# Substitutions in a minibinder against DinB

The target is damage-inducible protein DinB from an Acidobacteriota bacterium.

Target sequence: MRIAESLIAELEREGKSTERILERVPQDNVDWRPHAKSRTIGELAWHLATLPRMGVVGLREGKRETSGARPPQRAGSDFVGTFRQSLEELKTELNATSDEVLLNEKFSFVRNGEPVLSFPKLGLIRTVILNHSIHHRGQLSVYLRLLDVPVPVVYGSTADEDAFERR

Starting minibinder: SSSLEDIEKVPGAKPEDVMAVLLDFKDDNDEFIMDVLEVYGLTKEEVREGVEELYKDKGDEEEMEEAIEYFQKMAELAEARKAARAAS

In silico complex, binder last:
């Protein structure tokens, strides 16, 4: 099995759960935040929805310019539609990506045109996209709980949803 | 997951350049942050100097000091994790 095929299978499996969480974000409350120092729920959801595009650009270009001292801002509110589209784009790009590219070509974070940190493109997908998305999904589930929005099944039952009924 | 063998130190990268990358991950991926800090071996002072340079002409002093405190804690945790591995 190609490395990309294994990554695509994981992206699809995890993506179903991420989509279920994003579906629950209340559109009439996107500016709510749990703390002044935290992202709003809309900012977090948008970041999560667009992470796969970071993977696409990273595979194609091999680099990403740092944003510096300011975190990304929310540019939209169609979290589910954006996530579906960005995930399909990433799966398509991965499907065209060989094991040699993933293992041997580097991805670099760049500042002012100069590489700062480099690692294999596999590390971009594994760490920056997949692991990072799962972390943010976990954060977002806590936001939903704090807003009294029912939390969907991700890996097992929640107080609101039985895993055996969610099929 | 991130491992030290997946991250390559770039020769000549300055503390402020490393901190600029890590700032994008503040509160988002502590494990990745610790991995990078461990690879570069940045001291608490180098972390402070790097963050101060990033905020030099732009940042709120309160936001800057919060970032310094956060990343210095991450560097301390990275050092402790490294020491634990060496002892095992």
């Amino acid at each position: 099995m190609r490395i990309a095929e294994s990554l695509i299978a994981e992206l699809e499996r995890e993506g179903k759960s991420t989509e279920r969480i994003l579906e629950r974000v209340p559109q009439d409350n996107v500016d709510w935040r749990p703390h002044a120092k935290s992202r709003t729920i809309g900012e977090l959801a948008w970041h999560l929805a667009t992470l796969p595009r970071m993977g696409v650009v990273g595979l194609r270009e091999g680099k990403r310019e740092t944003s510096g001292a300011r975190p990304p801002q929310r540019a939209g509110s169609d979290f589910v539609g954006t996530f579906r589209q960005s995930l399909e784009e990433l799966k398509t790009e991965l499907n065209a990506t060989s094991d040699e590219v993933l293992l041997n070509e580097k991805f670099s974070f760049v500042r002012n045109g100069e590489p700062v940190l480099s690692f294999p493109k596999l590390g971009l997908i594994r760490t920056v996209i997949l692991n990072h998305s799962i972390h943010h999904r976990g954060q977002l589930s806590v936001y939903l709980r704090l807003l009294d929005v029912p939390v969907p099944v991700v890996y097992g039952s929640t107080a609101d949803e039985d895993a055996f009924e969610r099929r | 997951s991130s491992s030290l063998e997946d991250i390559e130190k770039v020769p000549g990268a300055k503390p402020e350049d490393v901190m600029a990358v890590l700032l994008d991950f503040k509160d988002d991926n502590d494990e990745f942050i610790m991995d990078v800090l461990e690879v570069y071996g940045l001291t608490k002072e180098e972390v402070r100097e790097g963050v101060e340079e990033l905020y030099k002409d732009k940042g709120d002093e309160e936001e800057m000091e919060e970032a310094i405190e956060y990343f210095q804690k991450m560097a301390e945790l990275a050092e402790a994790r490294k020491a634990a591995r060496a002892a095992s």

All structures and binding effects here are computed predictions, and experiments might show otherwise.

## Y55I

The first mutant places isoleucine at Y55, in the binder's fourth helix, where tyrosine has no steady contact with the target. Predicted binding is unchanged. I55 makes no lasting contact either, which probably explains the indifference. Elsewhere, binder E16 gains a salt bridge to target R111, while binder K26 lies near the like charge of target R70. The starting design remains the incumbent, the best so far.

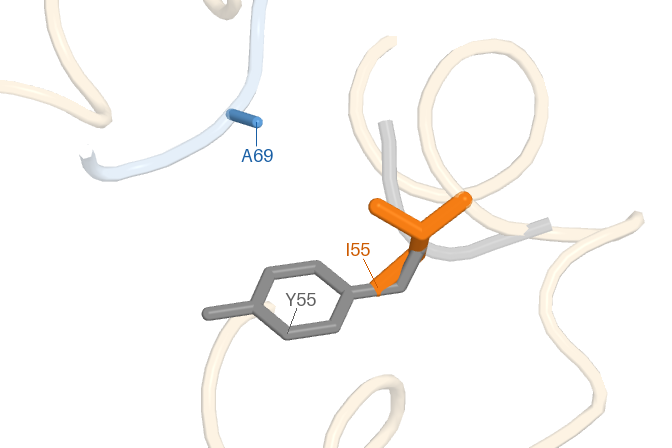
Y55I near target A69, with the old side chain in gray, the new one in orange and the target in blue. The close-ups each come from a single predicted structure, whose polar contacts are dashed; the text counts only contacts that most of the models share.

## S1L

Leucine replaces S1, at the binder's N-terminus, which has no regular contact with the target. The mutant's predicted binding matches the incumbent's. L1 does pack against target R126, but a contact from a potentially mobile chain end may be worth little. Serine stays.

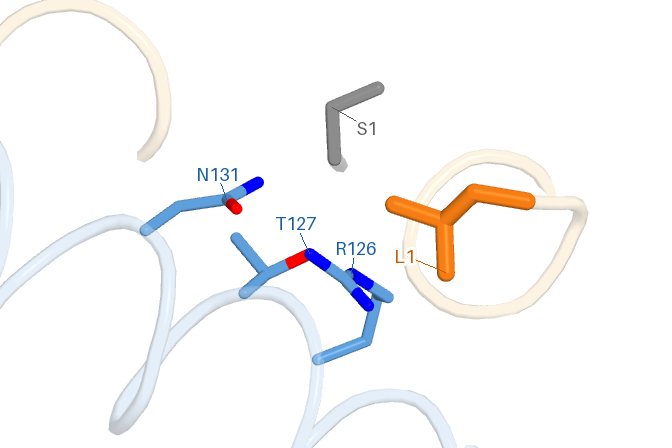
S1L with target R126, T127 and N131, the old binder overlaid on the new pose.

## S2E

S2, in the binder's first helix, has no steady partner on the target and here becomes glutamate. Predicted binding stays level. E2 finds no partner either, so the added charge apparently has nothing to act on, and the substitution is set aside.

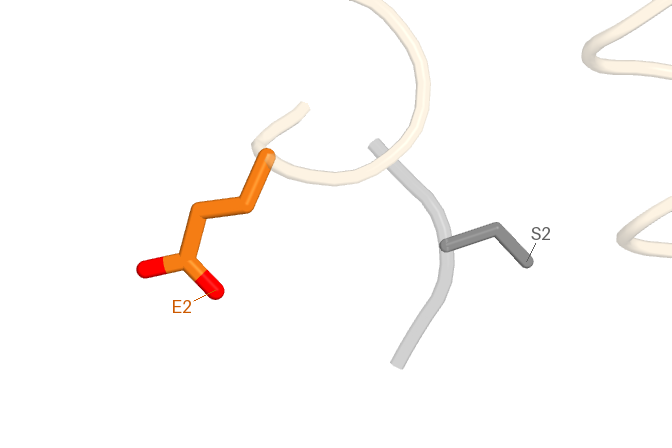
S2E, with the old binder overlaid on the new pose and no target residue near enough to draw.

## E66M

In the binder's fifth helix, E66 packs against target K37 and forms a salt bridge with it. Methionine leaves predicted binding unchanged. M66 keeps the packing but cannot pair charges, suggesting that this salt bridge is dispensable. Exposed ion pairs often contribute little, because water solvates the separate charges well. The incumbent stands.

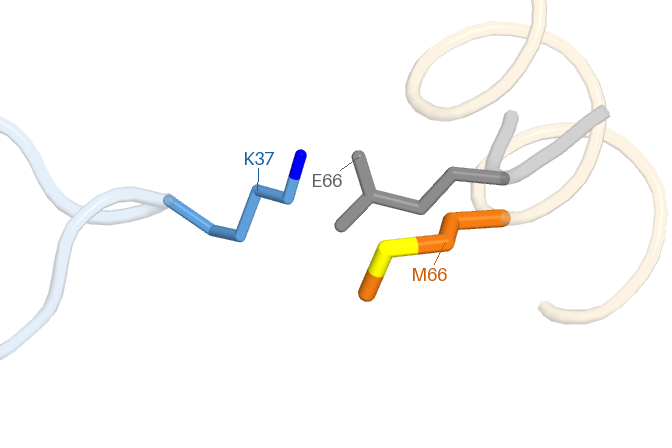
E66M beside target K37.

## D24P/F32L

This mutant alters binder D24, which forms a salt bridge from the second helix to target R64, and binder F32, which rests on target L117, F119 and T127 from the third. Predicted binding is reduced, and the pair is rejected. The complex cannot be modelled with confidence, so no new contacts can be assigned. Proline is a plausible culprit, since it removes the charge and lacks the amide hydrogen used in helical hydrogen bonding, but this mutant cannot separate the two substitutions.

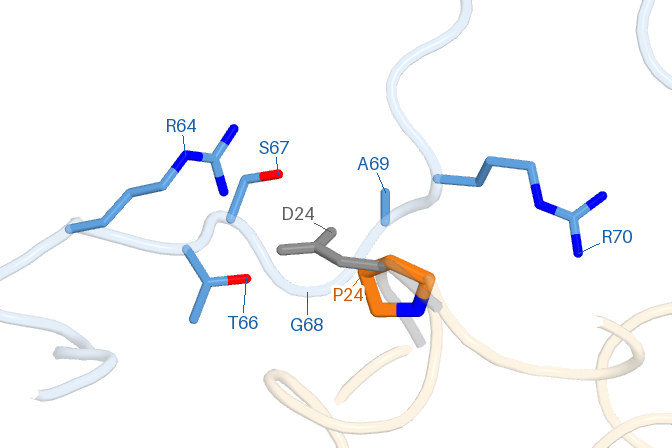
D24P with target R64, T66, S67, G68, A69 and R70.

## S1D

Aspartate now takes the place of binder S1, which has no lasting hold on the target. There is no appreciable change in predicted binding. D1 also stays unengaged. With neither leucine nor aspartate making a difference, this terminus seems peripheral, and serine is retained.

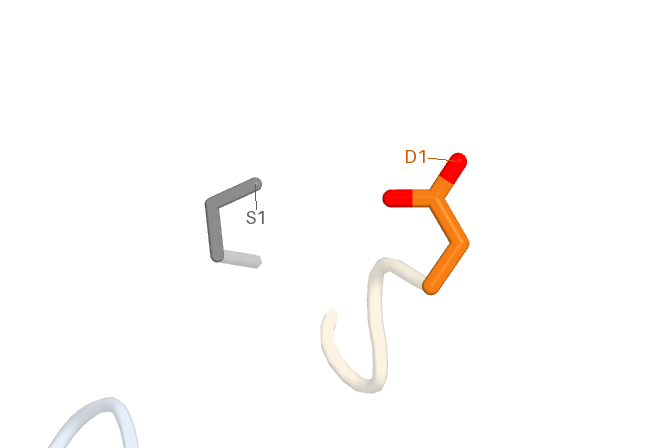
S1D, with the old binder overlaid on the new pose and no target residue within drawing range.

## F32A

Binder F32, which lies against target L117, F119 and T127, is cut back to alanine. Predicted binding is unchanged. A32 keeps none of these contacts, and binder V10 also loses its packing on target L117. The contacts do not explain this tolerance, but the ring appears nonessential, which strengthens the suspicion of proline in D24P/F32L. The incumbent keeps F32.

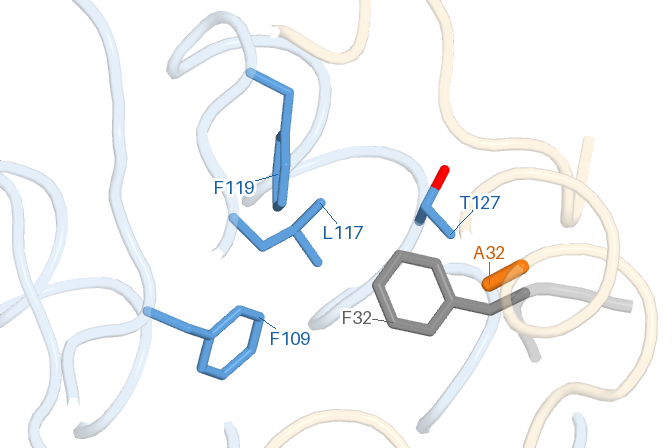
F32A with target F109, L117, F119 and T127.

## S2N

Asparagine replaces binder S2, a helical residue without a regular target contact. Mutant and incumbent are about equal in predicted binding. Like glutamate, N2 forms no steady interaction, so a different polar group here seems to offer nothing. It is not adopted.

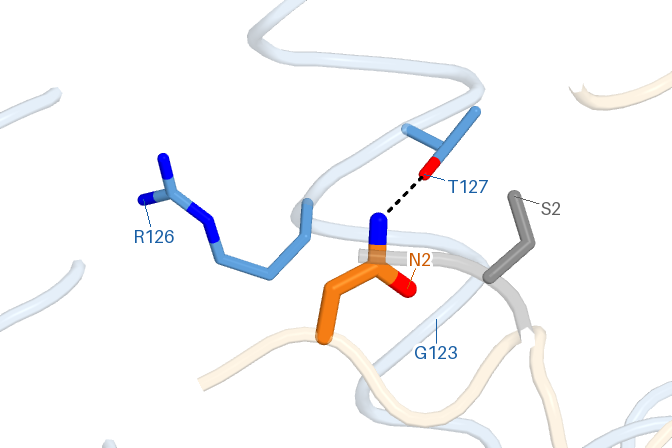
S2N with target G123, R126 and T127, the old binder overlaid on the new pose.

## E8I

E8, in a binder loop, packs against K106 and S118 on the target's strands. It also forms a salt bridge with K106 and a backbone-to-backbone hydrogen bond with S118. With isoleucine here, predicted binding is improved, and the mutant becomes the incumbent.

I8 gives up the salt bridge, keeps the other contacts and adds target F119. Binder Y40 now packs on target L117, while binder F32 loses that contact. Isoleucine is hydrophobic and β-branched, so it may both cover this surface better and favor the extended backbone that pairs with S118.

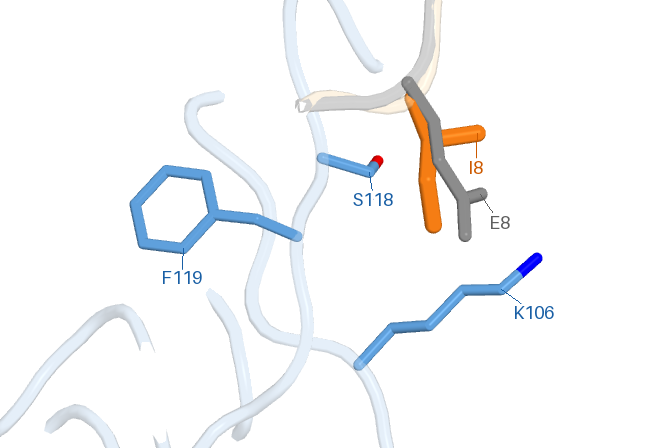
E8I with target K106, S118 and F119.

## A20T

A20, in the binder's second helix, packs against target R111. Substituting threonine reduces predicted binding. Yet T20 keeps that packing, adds a hydrogen bond to R111 and reaches target T66 and G68. Elsewhere, binder A13 loses target V116 and binder F32 regains target L117. The contacts give no clear reason for the decline, though threonine may crowd the site and is a poorer helix former than alanine. A20 is kept.

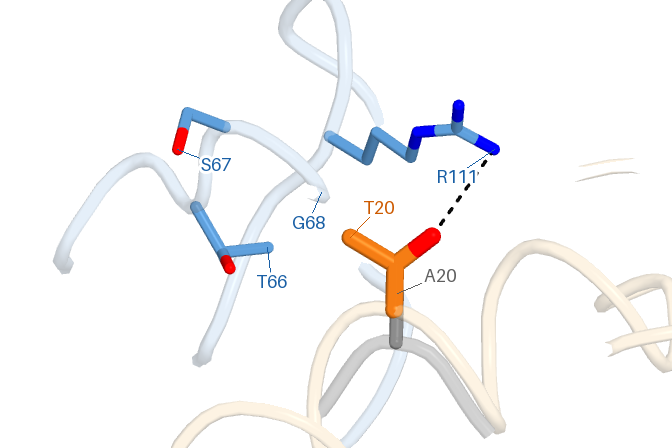
A20T with target T66, S67, G68 and R111.

## D28V

The binder loop residue D28 packs on target H132 and H136, and its backbone hydrogen-bonds to target H135. Valine makes no difference to predicted binding. V28 packs on H132 and H135 and preserves the backbone bond, which may matter more than the side chain's identity. The mutant also tolerates losing some contacts elsewhere, including binder I8 with target F119 and binder D24 with target R64. Aspartate stays.

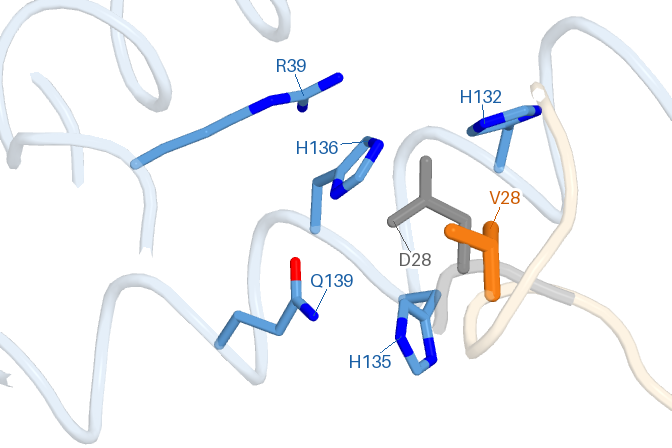
D28V with target R39, H132, H135, H136 and Q139.

## I8R

Arginine replaces binder I8, which packs on target K106, S118 and F119 and pairs its backbone with S118. Predicted binding is reduced. R8 only grazes S118, the backbone hydrogen bond is gone, and binder Y40 leaves target L117. New contacts from binder D6, I7 and D24 evidently do not compensate. A positive charge beside target K106 may push the loop out of position, whereas glutamate and isoleucine both allow the backbone pairing. The incumbent retains I8.

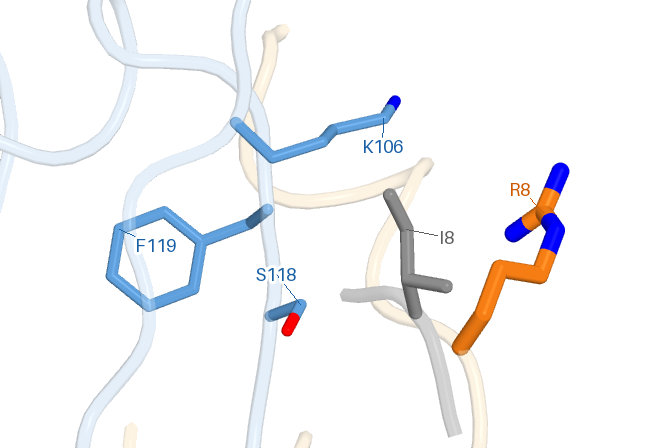
I8R with target K106, S118 and F119.

## D24E

Binder D24, the helical residue that forms a salt bridge with target R64, is lengthened to glutamate. The substitution improves predicted binding and joins E8I in the incumbent.

E24 keeps the salt bridge, hydrogen-bonds to target T66 and the backbone of target S67, and packs on target T66 and P71. The extra methylene probably brings the carboxylate within better reach of this loop. Glutamate also suits a helix better than aspartate, and much better than proline.

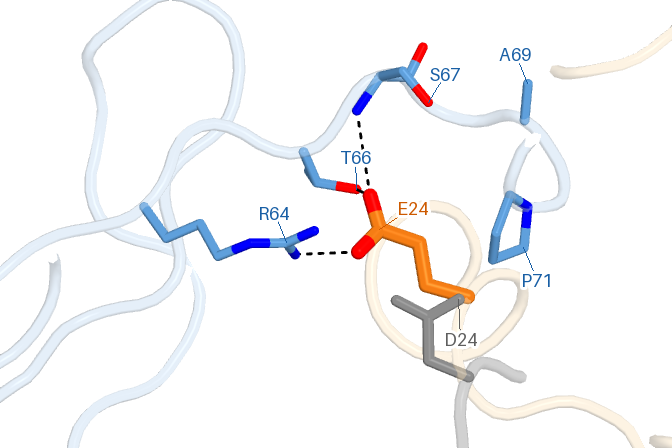
D24E with target R64, T66, S67, A69 and P71.

## N29M

N29, in a binder loop, packs against target H132 and hydrogen-bonds to it. With methionine, predicted binding is essentially the same. M29 keeps the packing without the hydrogen bond, and binder D27 gains a salt bridge to target R70. Either these changes offset each other or neither matters much. The substitution is not carried forward.

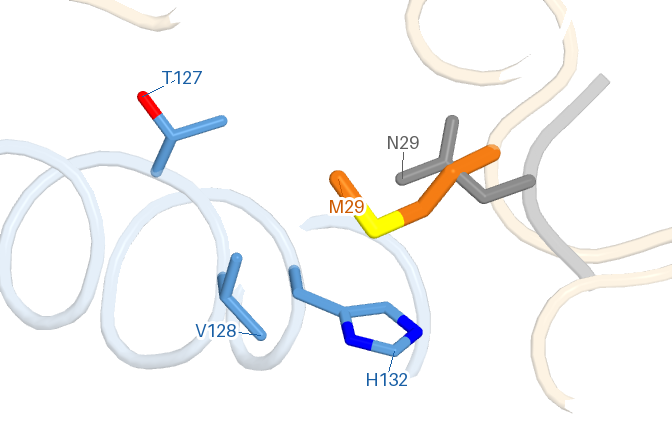
N29M with target T127, V128 and H132.

## S3F/K26F

Phenylalanine replaces both S3, which has no steady target contact from the binder's first helix, and the binder loop residue K26, whose positive charge lies near target R70. Predicted binding is improved, and both substitutions enter the incumbent.

F3 packs on target T127 and N131, while F26 settles against target F109, V128 and H132. Binder F25 gains target M54. Binder E24 loses its salt bridge to target R64 and its hydrogen bond to target T66, but packs on target S67 and bonds to the backbone of target G68. Added nonpolar burial and relief of charge repulsion are both plausible causes, although neither substitution is tested alone.

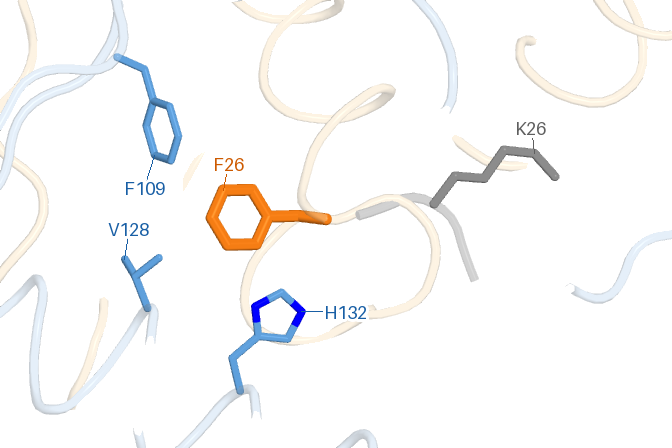
K26F with target F109, V128 and H132, the old binder overlaid on the new pose.

## F3L

Binder F3, which rests on target T127 and N131, becomes leucine. Predicted binding holds steady. L3 reaches only T127, implying that neither the aromatic ring nor the N131 contact is required. The incumbent keeps phenylalanine.

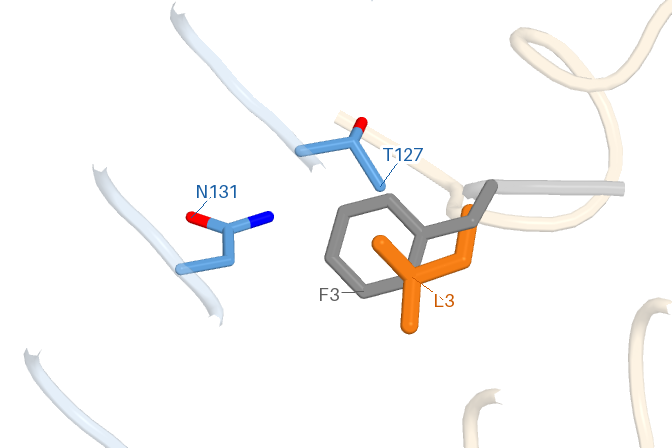
F3L with target T127 and N131.

## D6I

D6, in the binder's first helix, only brushes target S118, F119, P120, G123 and T127. Isoleucine here leaves predicted binding unchanged. I6 packs on F119, G123 and T127, while binder F3 loses target N131 and binder E24 regains its hydrogen bond to target T66. Why the closer packing brings no net gain is unclear. D6 remains.

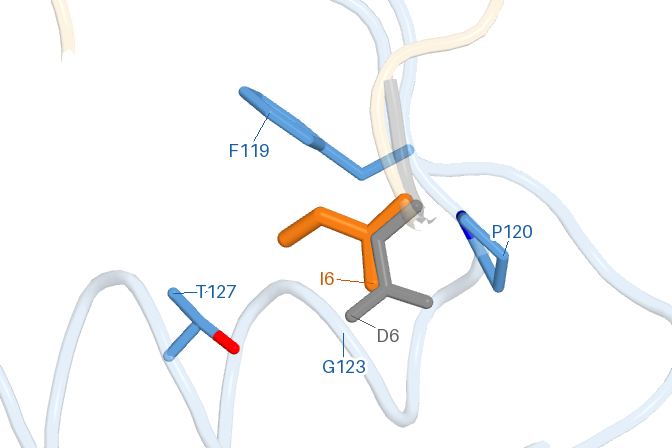
D6I with target F119, P120, G123 and T127.

## L23T/Y55H

Both binder residues in this mutant neighbor target R70: L23 packs against it from the second helix, and Y55 skims it from the fourth. Predicted binding is unchanged. T23 makes only a glancing contact with target G68, H55 has no steady partner, and binder E24 stops packing on target S67. Packing against R70 seems to count for little, though opposing effects could be hidden within the pair. Neither substitution is kept.

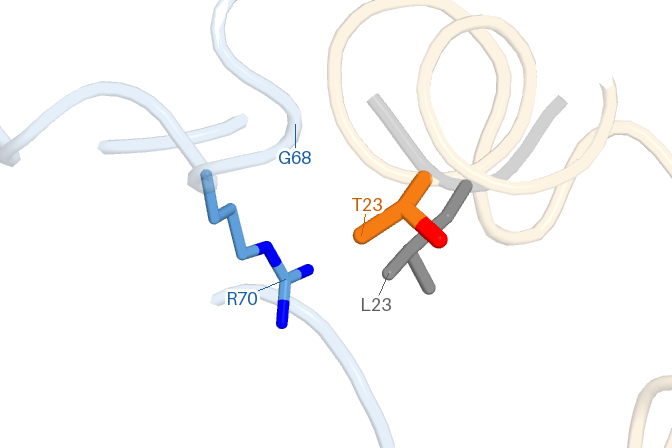
L23T with target G68 and R70.

## The final design

The best design carries S3F/E8I/D24E/K26F. Its predicted binding is greatly improved over the start, and its interface is modelled with confidence.

Final sequence: SSFLEDIIKVPGAKPEDVMAVLLEFFDDNDEFIMDVLEVYGLTKEEVREGVEELYKDKGDEEEMEEAIEYFQKMAELAEARKAARAAS

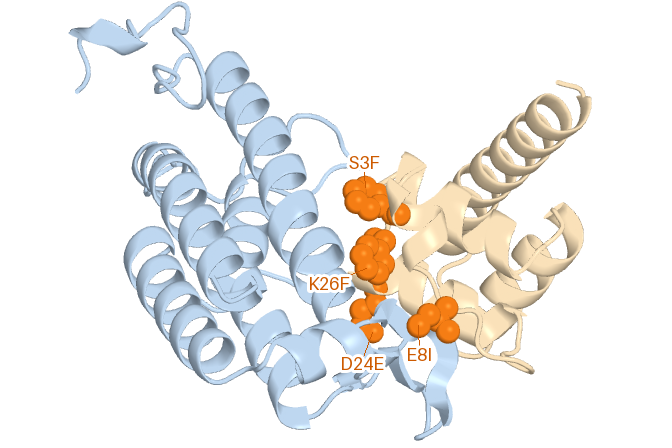
The final complex, with the target in pale blue, the binder in pale orange and the substituted side chains as orange spheres.

## What DinB wants from a binder

Along the target strand from P115 to P120, the predictions favor nonpolar packing around a backbone hydrogen bond to S118. Isoleucine is the best residue tried at binder position 8. Binder I7, V10, A13, V21, V36 and Y40 also line this strand, though their individual contributions are untested.

At the target's S67–G68 loop, the predictions favor glutamate at binder position 24, apparently for its hydrogen-bonding reach, since the final design does without the salt bridge to target R64. Near target R111, which pairs with binder D17, they prefer a small alanine to threonine at position 20.

Hydrophobic residues at binder positions 3 and 26 are favored as a pair. Phenylalanine or leucine at 3 covers target T127, and phenylalanine at 26 meets target F109, V128 and H132, next to binder F25.

The predictions argue against arginine at position 8, threonine at 20 and probably proline at 24. They are indifferent to the substitutions tried at binder positions 1, 2, 6, 23, 28, 29, 55 and 66, and to alanine at 32, even though several of these residues touch the target.